Student: Which surface of the target does this binder cover? The target is a DUF1454 domain-containing protein from Enterobacterales, and the design is an 89-residue minibinder.

Target sequence: MRYAAYFTLILLTSGLTNQVNAHPVSMPLPETAPYLSPDAPTFELTITQFRQQYSQLFTATPLQEFRAIKTGAMQKLVTIAATKISETVYASTVLEVGTAKIKSIQLTWLPVPGNQATASRQQAMSYITNIIHFFSPQLTTKQCREHLEQLLTVGKGKAYTLSNEGAVRYILSDKGEGGMTFAAEPVKLILSETK

Starting binder: NEELEEELEEEYQEIEEEFQELEENEPLEKLRKLLKKAKKLYKRMKENGYDWDNDGELSVLDIYAFILKFRIKPLKRKVKEKEEELAAQ

In silico complex, binder last:
Amino acid sequence: MRYAAYFTLILLTSGLTNQVNAHPVSMPLPETAPYLSPDAPTFELTITQFRQQYSQLFTATPLQEFRAIKTGAMQKLVTIAATKISETVYASTVLEVGTAKIKSIQLTWLPVPGNQATASRQQAMSYITNIIHFFSPQLTTKQCREHLEQLLTVGKGKAYTLSNEGAVRYILSDKGEGGMTFAAEPVKLILSETK
Amino acid sequence: NEELEEELEEEYQEIEEEFQELEENEPLEKLRKLLKKAKKLYKRMKENGYDWDNDGELSVLDIYAFILKFRIKPLKRKVKEKEEELAAQ
Repeated sequence: MRYAAYFTLILLTSGLTNQVNAHPVSMPLPETAPYLSPDAPTFELTITQFRQQYSQLFTATPLQEFRAIKTGAMQKLVTIAATKISETVYASTVLEVGTAKIKSIQLTWLPVPGNQATASRQQAMSYITNIIHFFSPQLTTKQCREHLEQLLTVGKGKAYTLSNEGAVRYILSDKGEGGMTFAAEPVKLILSETK
Repeated sequence: NEELEEELEEEYQEIEEEFQELEENEPLEKLRKLLKKAKKLYKRMKENGYDWDNDGELSVLDIYAFILKFRIKPLKRKVKEKEEELAAQ
């Protein structure tokens, strides 16, 4: 299936769950990413706004302009854009067609052999901590790092781990030698009094 | 050109699935076979000009070539380590 061709570029998320969970949980790998649905929610933020605001807030972890990726038939469902951070770290996004509002913002670390592995992974960890801080500004930087460490701890030996913080779902896949991918995605909160 | 890209994307996905399914204690022959396939695909991608550093519009294959480079490097090291381990027995 052609949509399966993007699994290594962008992280698959578990099914559509609206549960709020203070602690990370592990879930099996889904067959198809939920954000490929036309009904999938977006942040109310375009990729251009996110890049500018993120880089302004976190000057030690700047992001360059995202470049759109030609994806063939998938371009009818979503727009995908990516930017390099370093030789082994990149960010990617899944965007709503036409608006460029963010359905998923992801960061991937590709492991390197040898002495540089620790430093490159720490670079990825710094970027991820600041993504959590961007979408959960009520947390301190230390709390954001602790949240990431909890995702890593709970996710040991499992395909994916996720947690919710308000209306944001954080997802981590840490495959050791296979690399690490983190995602932040909006969740649709269900309110009992809606009209 | 569309047929070529579709063929390369399919081959990449097959190889990437093999990488994702690797377990810590795989037989050396399986690792060597995967490495050979990955190197062959990477070479073919580079010969056709796929590179994330190209100007203009990116294709998914520019990204796949970048990722595949960093799949190959650790696998080469793992194969060498396993060869040395078996030679010491």

Tutor: It covers a stretch near the target's N-terminus, a strand surface around Lys84 and Tyr90, and loops carrying Arg67 to Lys70, Leu110 to Pro113, and Gly178. The binder meets these with helix 1, helix 3 and the loop before helix 3. All structures and binding effects here are computed, not measured.

Student: Can you tell me whether p.Trp52Phe + p.Ile67Phe damages the interface?

Tutor: Yes, predicted binding suffers badly, so the start remains our best so far, the incumbent. The binder's loop residue Trp52 rests against target Ala82, Thr83, Lys84 and Tyr90, while its Ile67 meets target Leu110. The variant has no reliable pose, so contacts cannot apportion the blame.

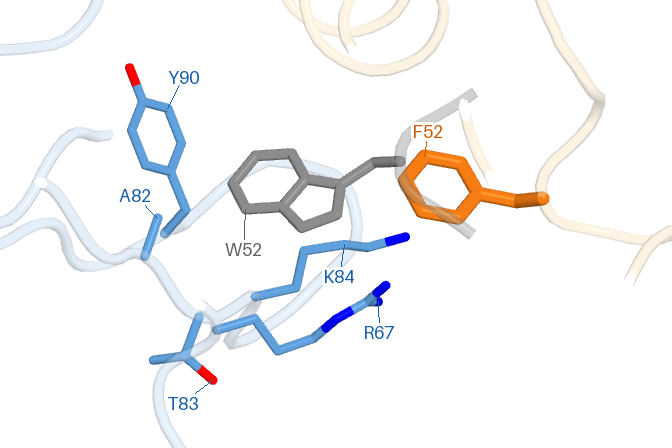
p.Trp52Phe, overlaid on the earlier pose, with the old side chain gray, the new one orange, and target residues including Lys84 and Tyr90 blue. Throughout, dashed lines are the polar contacts of just the one model drawn; a bond that most other predictions lack is treated as absent in the text.

Student: Would p.Trp52Phe + p.Leu58Ile bind more weakly than the incumbent, or more strongly?

Tutor: Far more weakly, the prediction says. Binder Leu58 lies against target Arg67 and Ile69 and shares a backbone hydrogen bond with target Lys70. Again the variant cannot be placed with confidence. The shared Phe52 is a suspect, but neither step isolates it.

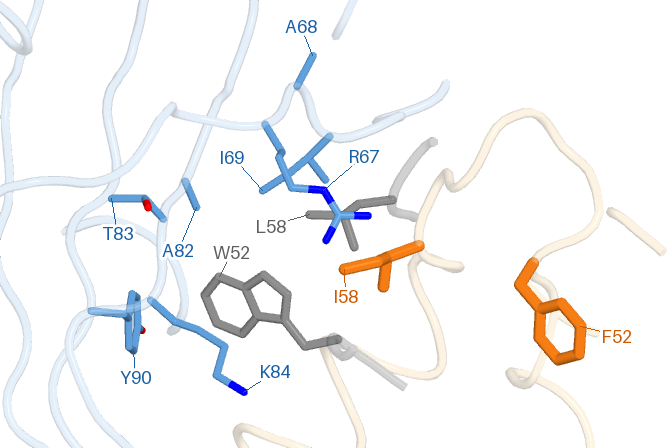
p.Trp52Phe + p.Leu58Ile, overlaid on the earlier pose, near target Arg67, Ile69 and Tyr90.

Student: Does p.Ile63Arg leave affinity intact?

Tutor: No, predicted affinity drops sharply. Ile63, on binder helix 3, nestles against target Leu9 and Ile69, and with arginine no trustworthy pose emerges. Burying a charge in that hydrophobic patch is probably costly.

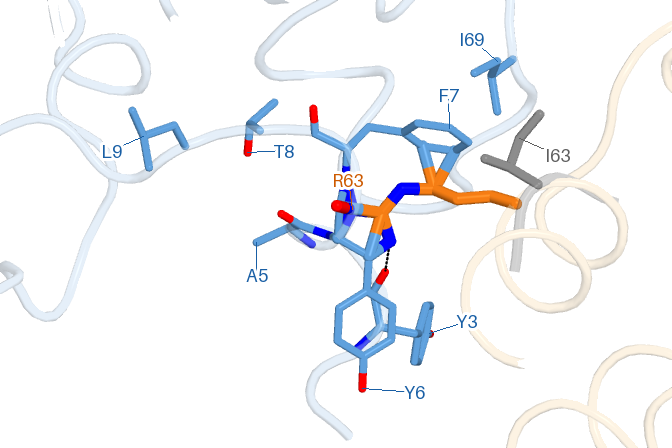
p.Ile63Arg beside target Tyr6, Leu9 and Ile69.

Student: What's p.Phe19Tyr likely to do to binding?

Tutor: It is predicted to enhance it, and this becomes the incumbent. Phe19, on binder helix 1, has no lasting contact, whereas tyrosine grazes target Glu177 and Gly178. Binder Pro74 also gains contact with target Pro113. The added hydroxyl plausibly suits the polar loop around target Glu177.

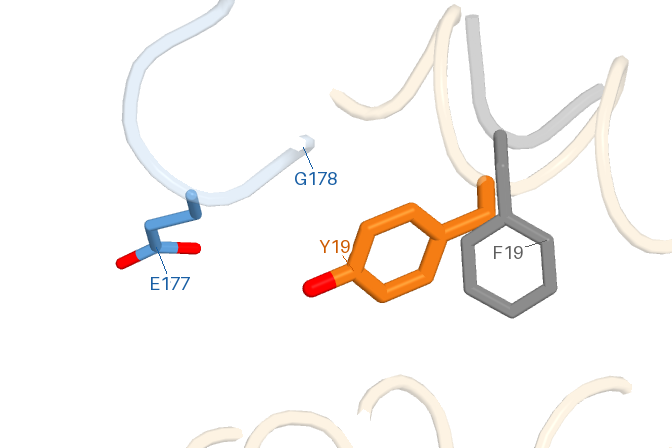
p.Phe19Tyr near target Glu177 and Gly178.

Student: Does p.Trp52Glu damage the interface?

Tutor: Yes, modelled binding suffers greatly. Glutamate only brushes target Arg67 and Lys84, giving up tryptophan's strand packing and its backbone hydrogen bond to target Arg67. The binder shifts, and its Phe66 and Pro74 lose contacts. This surface seems to need a broad ring more than a charge opposite its lysine.

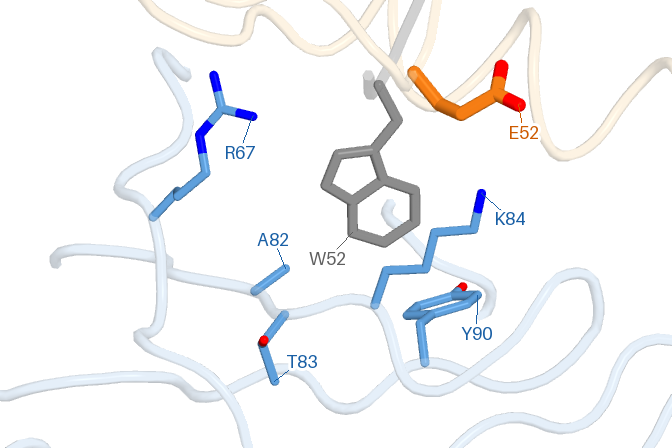
p.Trp52Glu with target Arg67, Lys84 and Tyr90.

Student: Would p.Phe66Val + p.Pro74Met be weaker or stronger than the incumbent?

Tutor: Much stronger, as computed, and both helix 3 mutations carry forward. Binder Phe66 leans on target Lys84, Glu87 and Leu110; valine just skims the latter two. Where proline reaches only target Pro113, methionine also covers Pro111, Val112 and Glu177. Binder Tyr19 gains a hydrogen bond to the target's Glu177 backbone. Wider packing and removing a helix-disrupting proline could explain the gain, though neither mutation is tested alone.

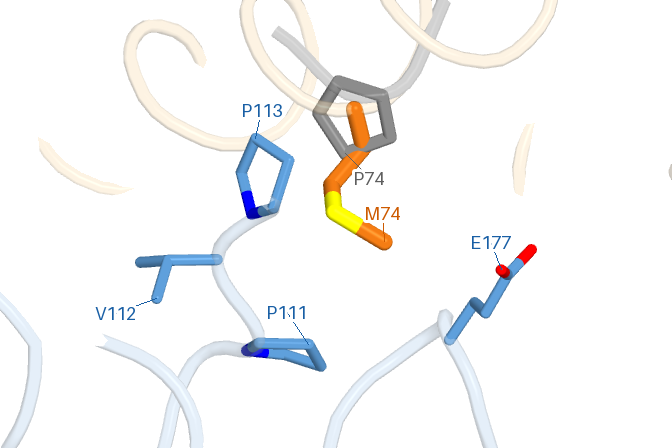
p.Pro74Met beside target Pro111, Val112, Pro113 and Glu177.

Student: Is affinity intact after p.Tyr12Lys + p.Arg71Pro?

Tutor: No, computed affinity falls steeply. Binder position 12 trades packing against target Thr8 for a hydrogen bond to the target's Ala5 backbone. Binder Arg71 hydrogen-bonds to the backbone of target Gly178, while proline holds no contact, and the binder's Gln20 loses its bond there too. Proline may also distort helix 3, but either mutation could contribute.

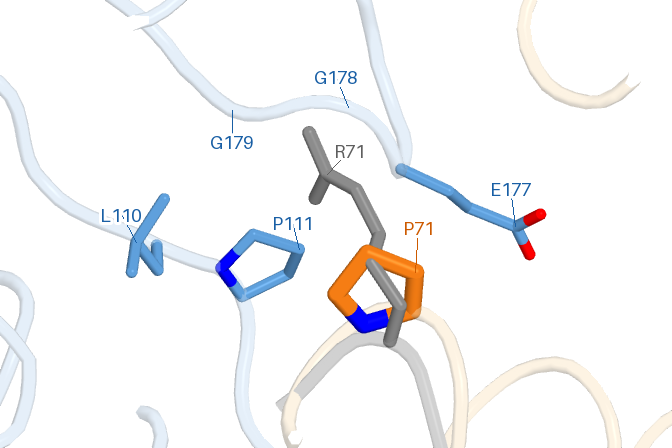
p.Arg71Pro near target Leu110, Glu177 and Gly178.

Student: What should p.Tyr19Thr + p.Trp52Met do to binding?

Tutor: Diminish it greatly, by prediction. Threonine loses tyrosine's hold on target Glu177 and Gly178. Methionine keeps the backbone bond to target Arg67, but on the target's strands touches only Tyr90. The pose moves, perhaps because two separate anchors shrink together.

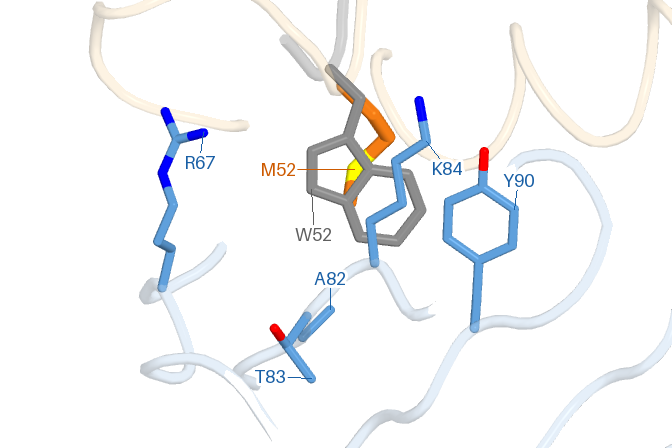
p.Trp52Met beside target Arg67, Lys84 and Tyr90.

Student: Would you say p.Phe70Asn harms the interface?

Tutor: No, predicted binding holds about level, and the incumbent stays. Phe70, on binder helix 3, covers target Glu87, Thr88, Leu110 and Val112. Asparagine keeps the target's Leu110 and hydrogen-bonds to its Glu87 backbone, which may offset the lost packing.

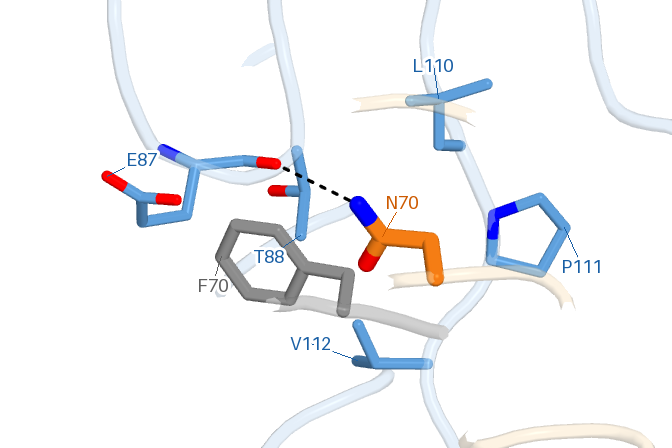
p.Phe70Asn with target Glu87, Thr88, Leu110 and Val112.

Student: Is p.Ile63Tyr weaker than the incumbent, or stronger?

Tutor: Probably neither; the predictions are roughly equal, so it is not kept. The side chain leaves target Leu9 and Ile69 for target Tyr90, while binder Trp52 picks up target Ile69. Unlike arginine, an uncharged ring apparently finds alternative packing here.

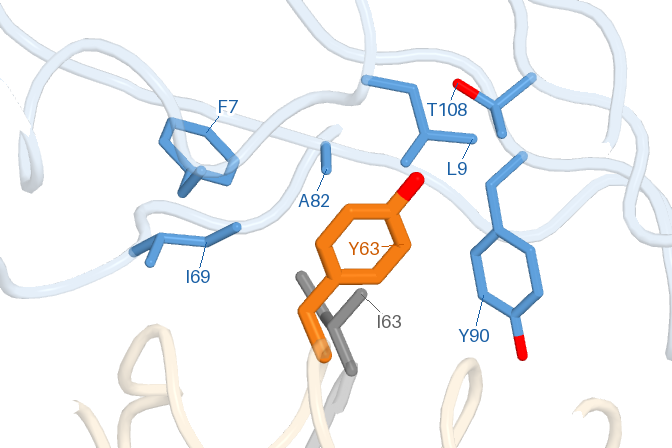
p.Ile63Tyr among target Leu9, Ile69 and Tyr90.

Student: Does p.Gln13Val preserve affinity?

Tutor: Yes, expected affinity is about the same, and the incumbent stands. Gln13, on binder helix 1, touches target Ala5, and valine finds no steady partner, so that contact seems dispensable.

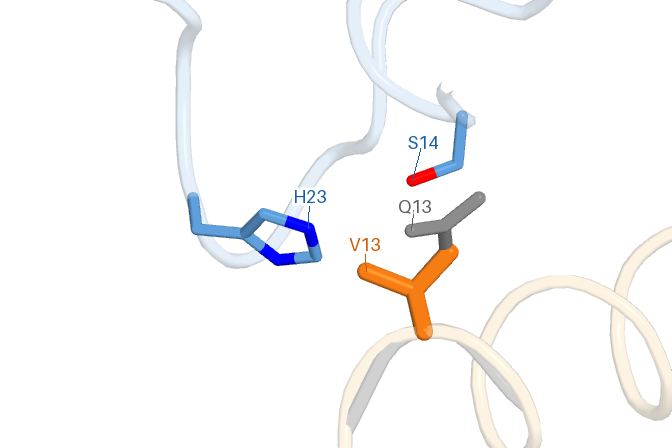
p.Gln13Val, with the old binder overlaid on the new pose, and target Ser14 and His23.

Student: What's the likely effect of p.Glu16Arg + p.Met74Gln?

Tutor: A large drop in predicted binding. Binder position 16 meets target Thr8 either way. Glutamine hydrogen-bonds to the target's Glu177 backbone but surrenders methionine's packing across target Pro111 to Pro113, and binder Tyr19 loses its packing too. A polar amide may suit that nonpolar stretch poorly, although the charge reversal could also matter.

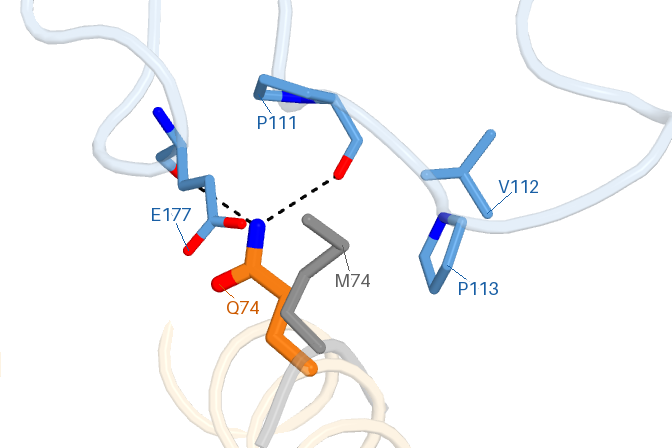
p.Met74Gln near target Pro111, Val112, Pro113 and Glu177.

Student: Can you tell whether p.Ser59Ala + p.Phe70Asn damages the interface?

Tutor: No, it is expected to benefit binding, and both join the incumbent. Asparagine again trades ring packing for the backbone bond with target Glu87, and binder Ile67 gains target Tyr90. Since Asn70 alone is neutral, the binder's loop residue Ala59 seems to help, alone or in combination. Its contacts don't show why, as serine and alanine both merely graze target Ile69.

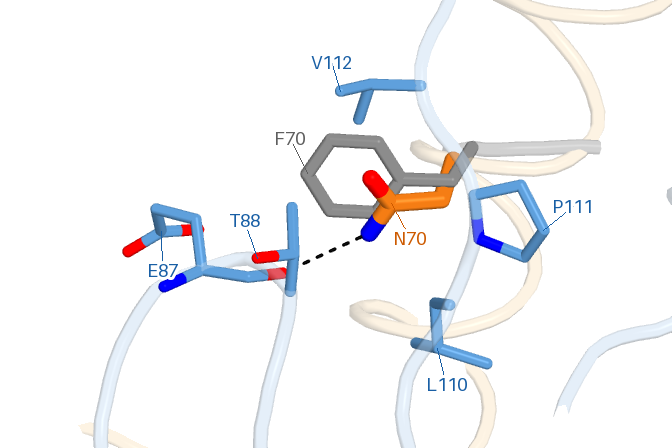
p.Phe70Asn beside target Glu87, Leu110 and Val112.

Student: Would p.Arg77Val bind more weakly or more strongly?

Tutor: About equally, as modelled, so arginine stays. Valine on binder helix 3 keeps the contact with target Pro113 but loses the salt bridge to target Glu177, suggesting that this charge pair adds little.

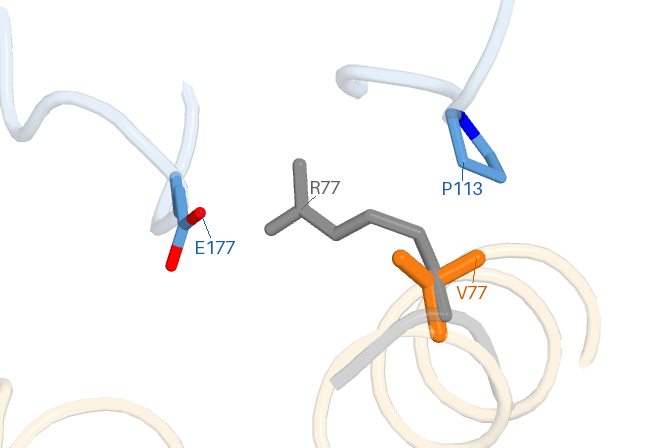
p.Arg77Val with target Pro113 and Glu177.

Student: Does affinity survive p.Arg71Val?

Tutor: No, predicted affinity drops. Valine loses arginine's hydrogen bond and packing at target Gly178, and the binder's Tyr12 and Gln20 also shed contacts. Reaching that backbone probably takes a long hydrogen-bond donor.

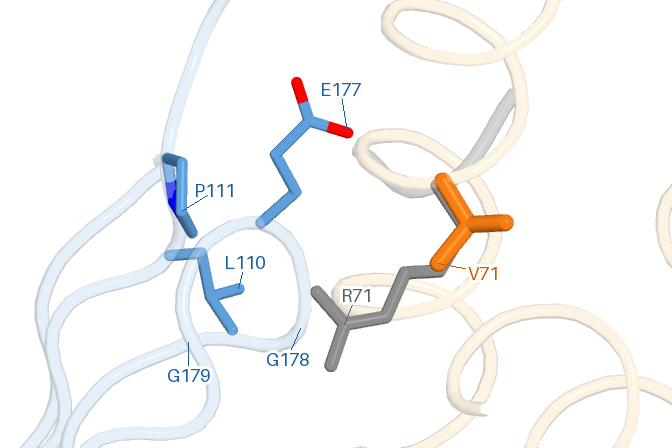
p.Arg71Val near target Glu177, Gly178 and Gly179.

Student: What's p.Glu57Tyr + p.Arg71Leu likely to do?

Tutor: Diminish binding, according to the prediction. Binder loop position 57 switches from target Lys70 to Ala68. Leucine, like valine, makes no stable contact, and the binder's Gln13 and Gln20 lose hydrogen bonds. That fits a need for Arg71, though the tyrosine's share is unknown.

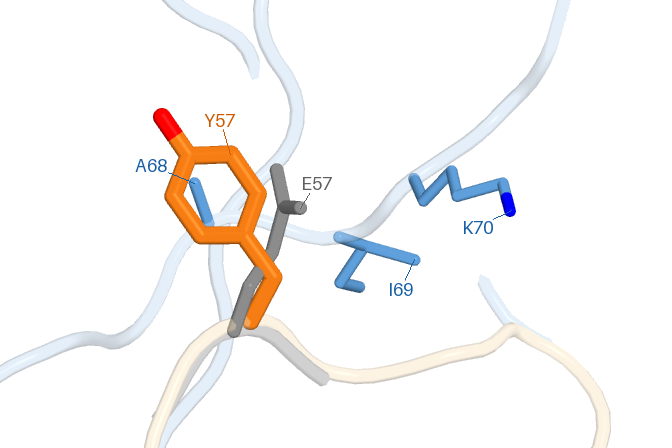
p.Glu57Tyr beside target Ala68, Ile69 and Lys70.

Student: Which design ranks highest overall?

Tutor: The incumbent, carrying p.Phe19Tyr + p.Ser59Ala + p.Phe66Val + p.Phe70Asn + p.Pro74Met. It is predicted to bind far better than the start, with a confidently modelled interface.

Final binder: NEELEEELEEEYQEIEEEYQELEENEPLEKLRKLLKKAKKLYKRMKENGYDWDNDGELAVLDIYAVILKNRIKMLKRKVKEKEEELAAQ

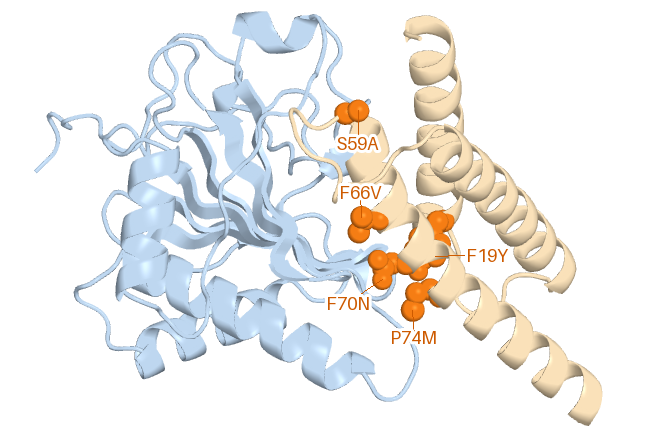
The final complex, with the target pale blue, the binder pale orange, and side chains that differ from the start as orange spheres.

Student: So what does this target want from a binder?

Tutor: The predictions favor tryptophan at binder position 52, spread over the target's strands, in a loop whose backbone bonds to target Arg67 and Lys70. They favor an uncharged packing residue at binder position 63, isoleucine or tyrosine. For the backbone of target Glu177 and Gly178, they prefer long hydrogen-bond donors, the binder's Tyr19 and Arg71. Paired mutations also support a flexible, nonpolar Met74 on the binder against target Pro111 to Pro113, along with the binder's smaller Val66 and Ala59.

Binder positions 13, 70 and 77 tolerate the replacements tried. The predictions argue against a smaller side chain at binder position 52, a charge at 63, a nonpolar residue at 71 and, less certainly, a polar one at 74.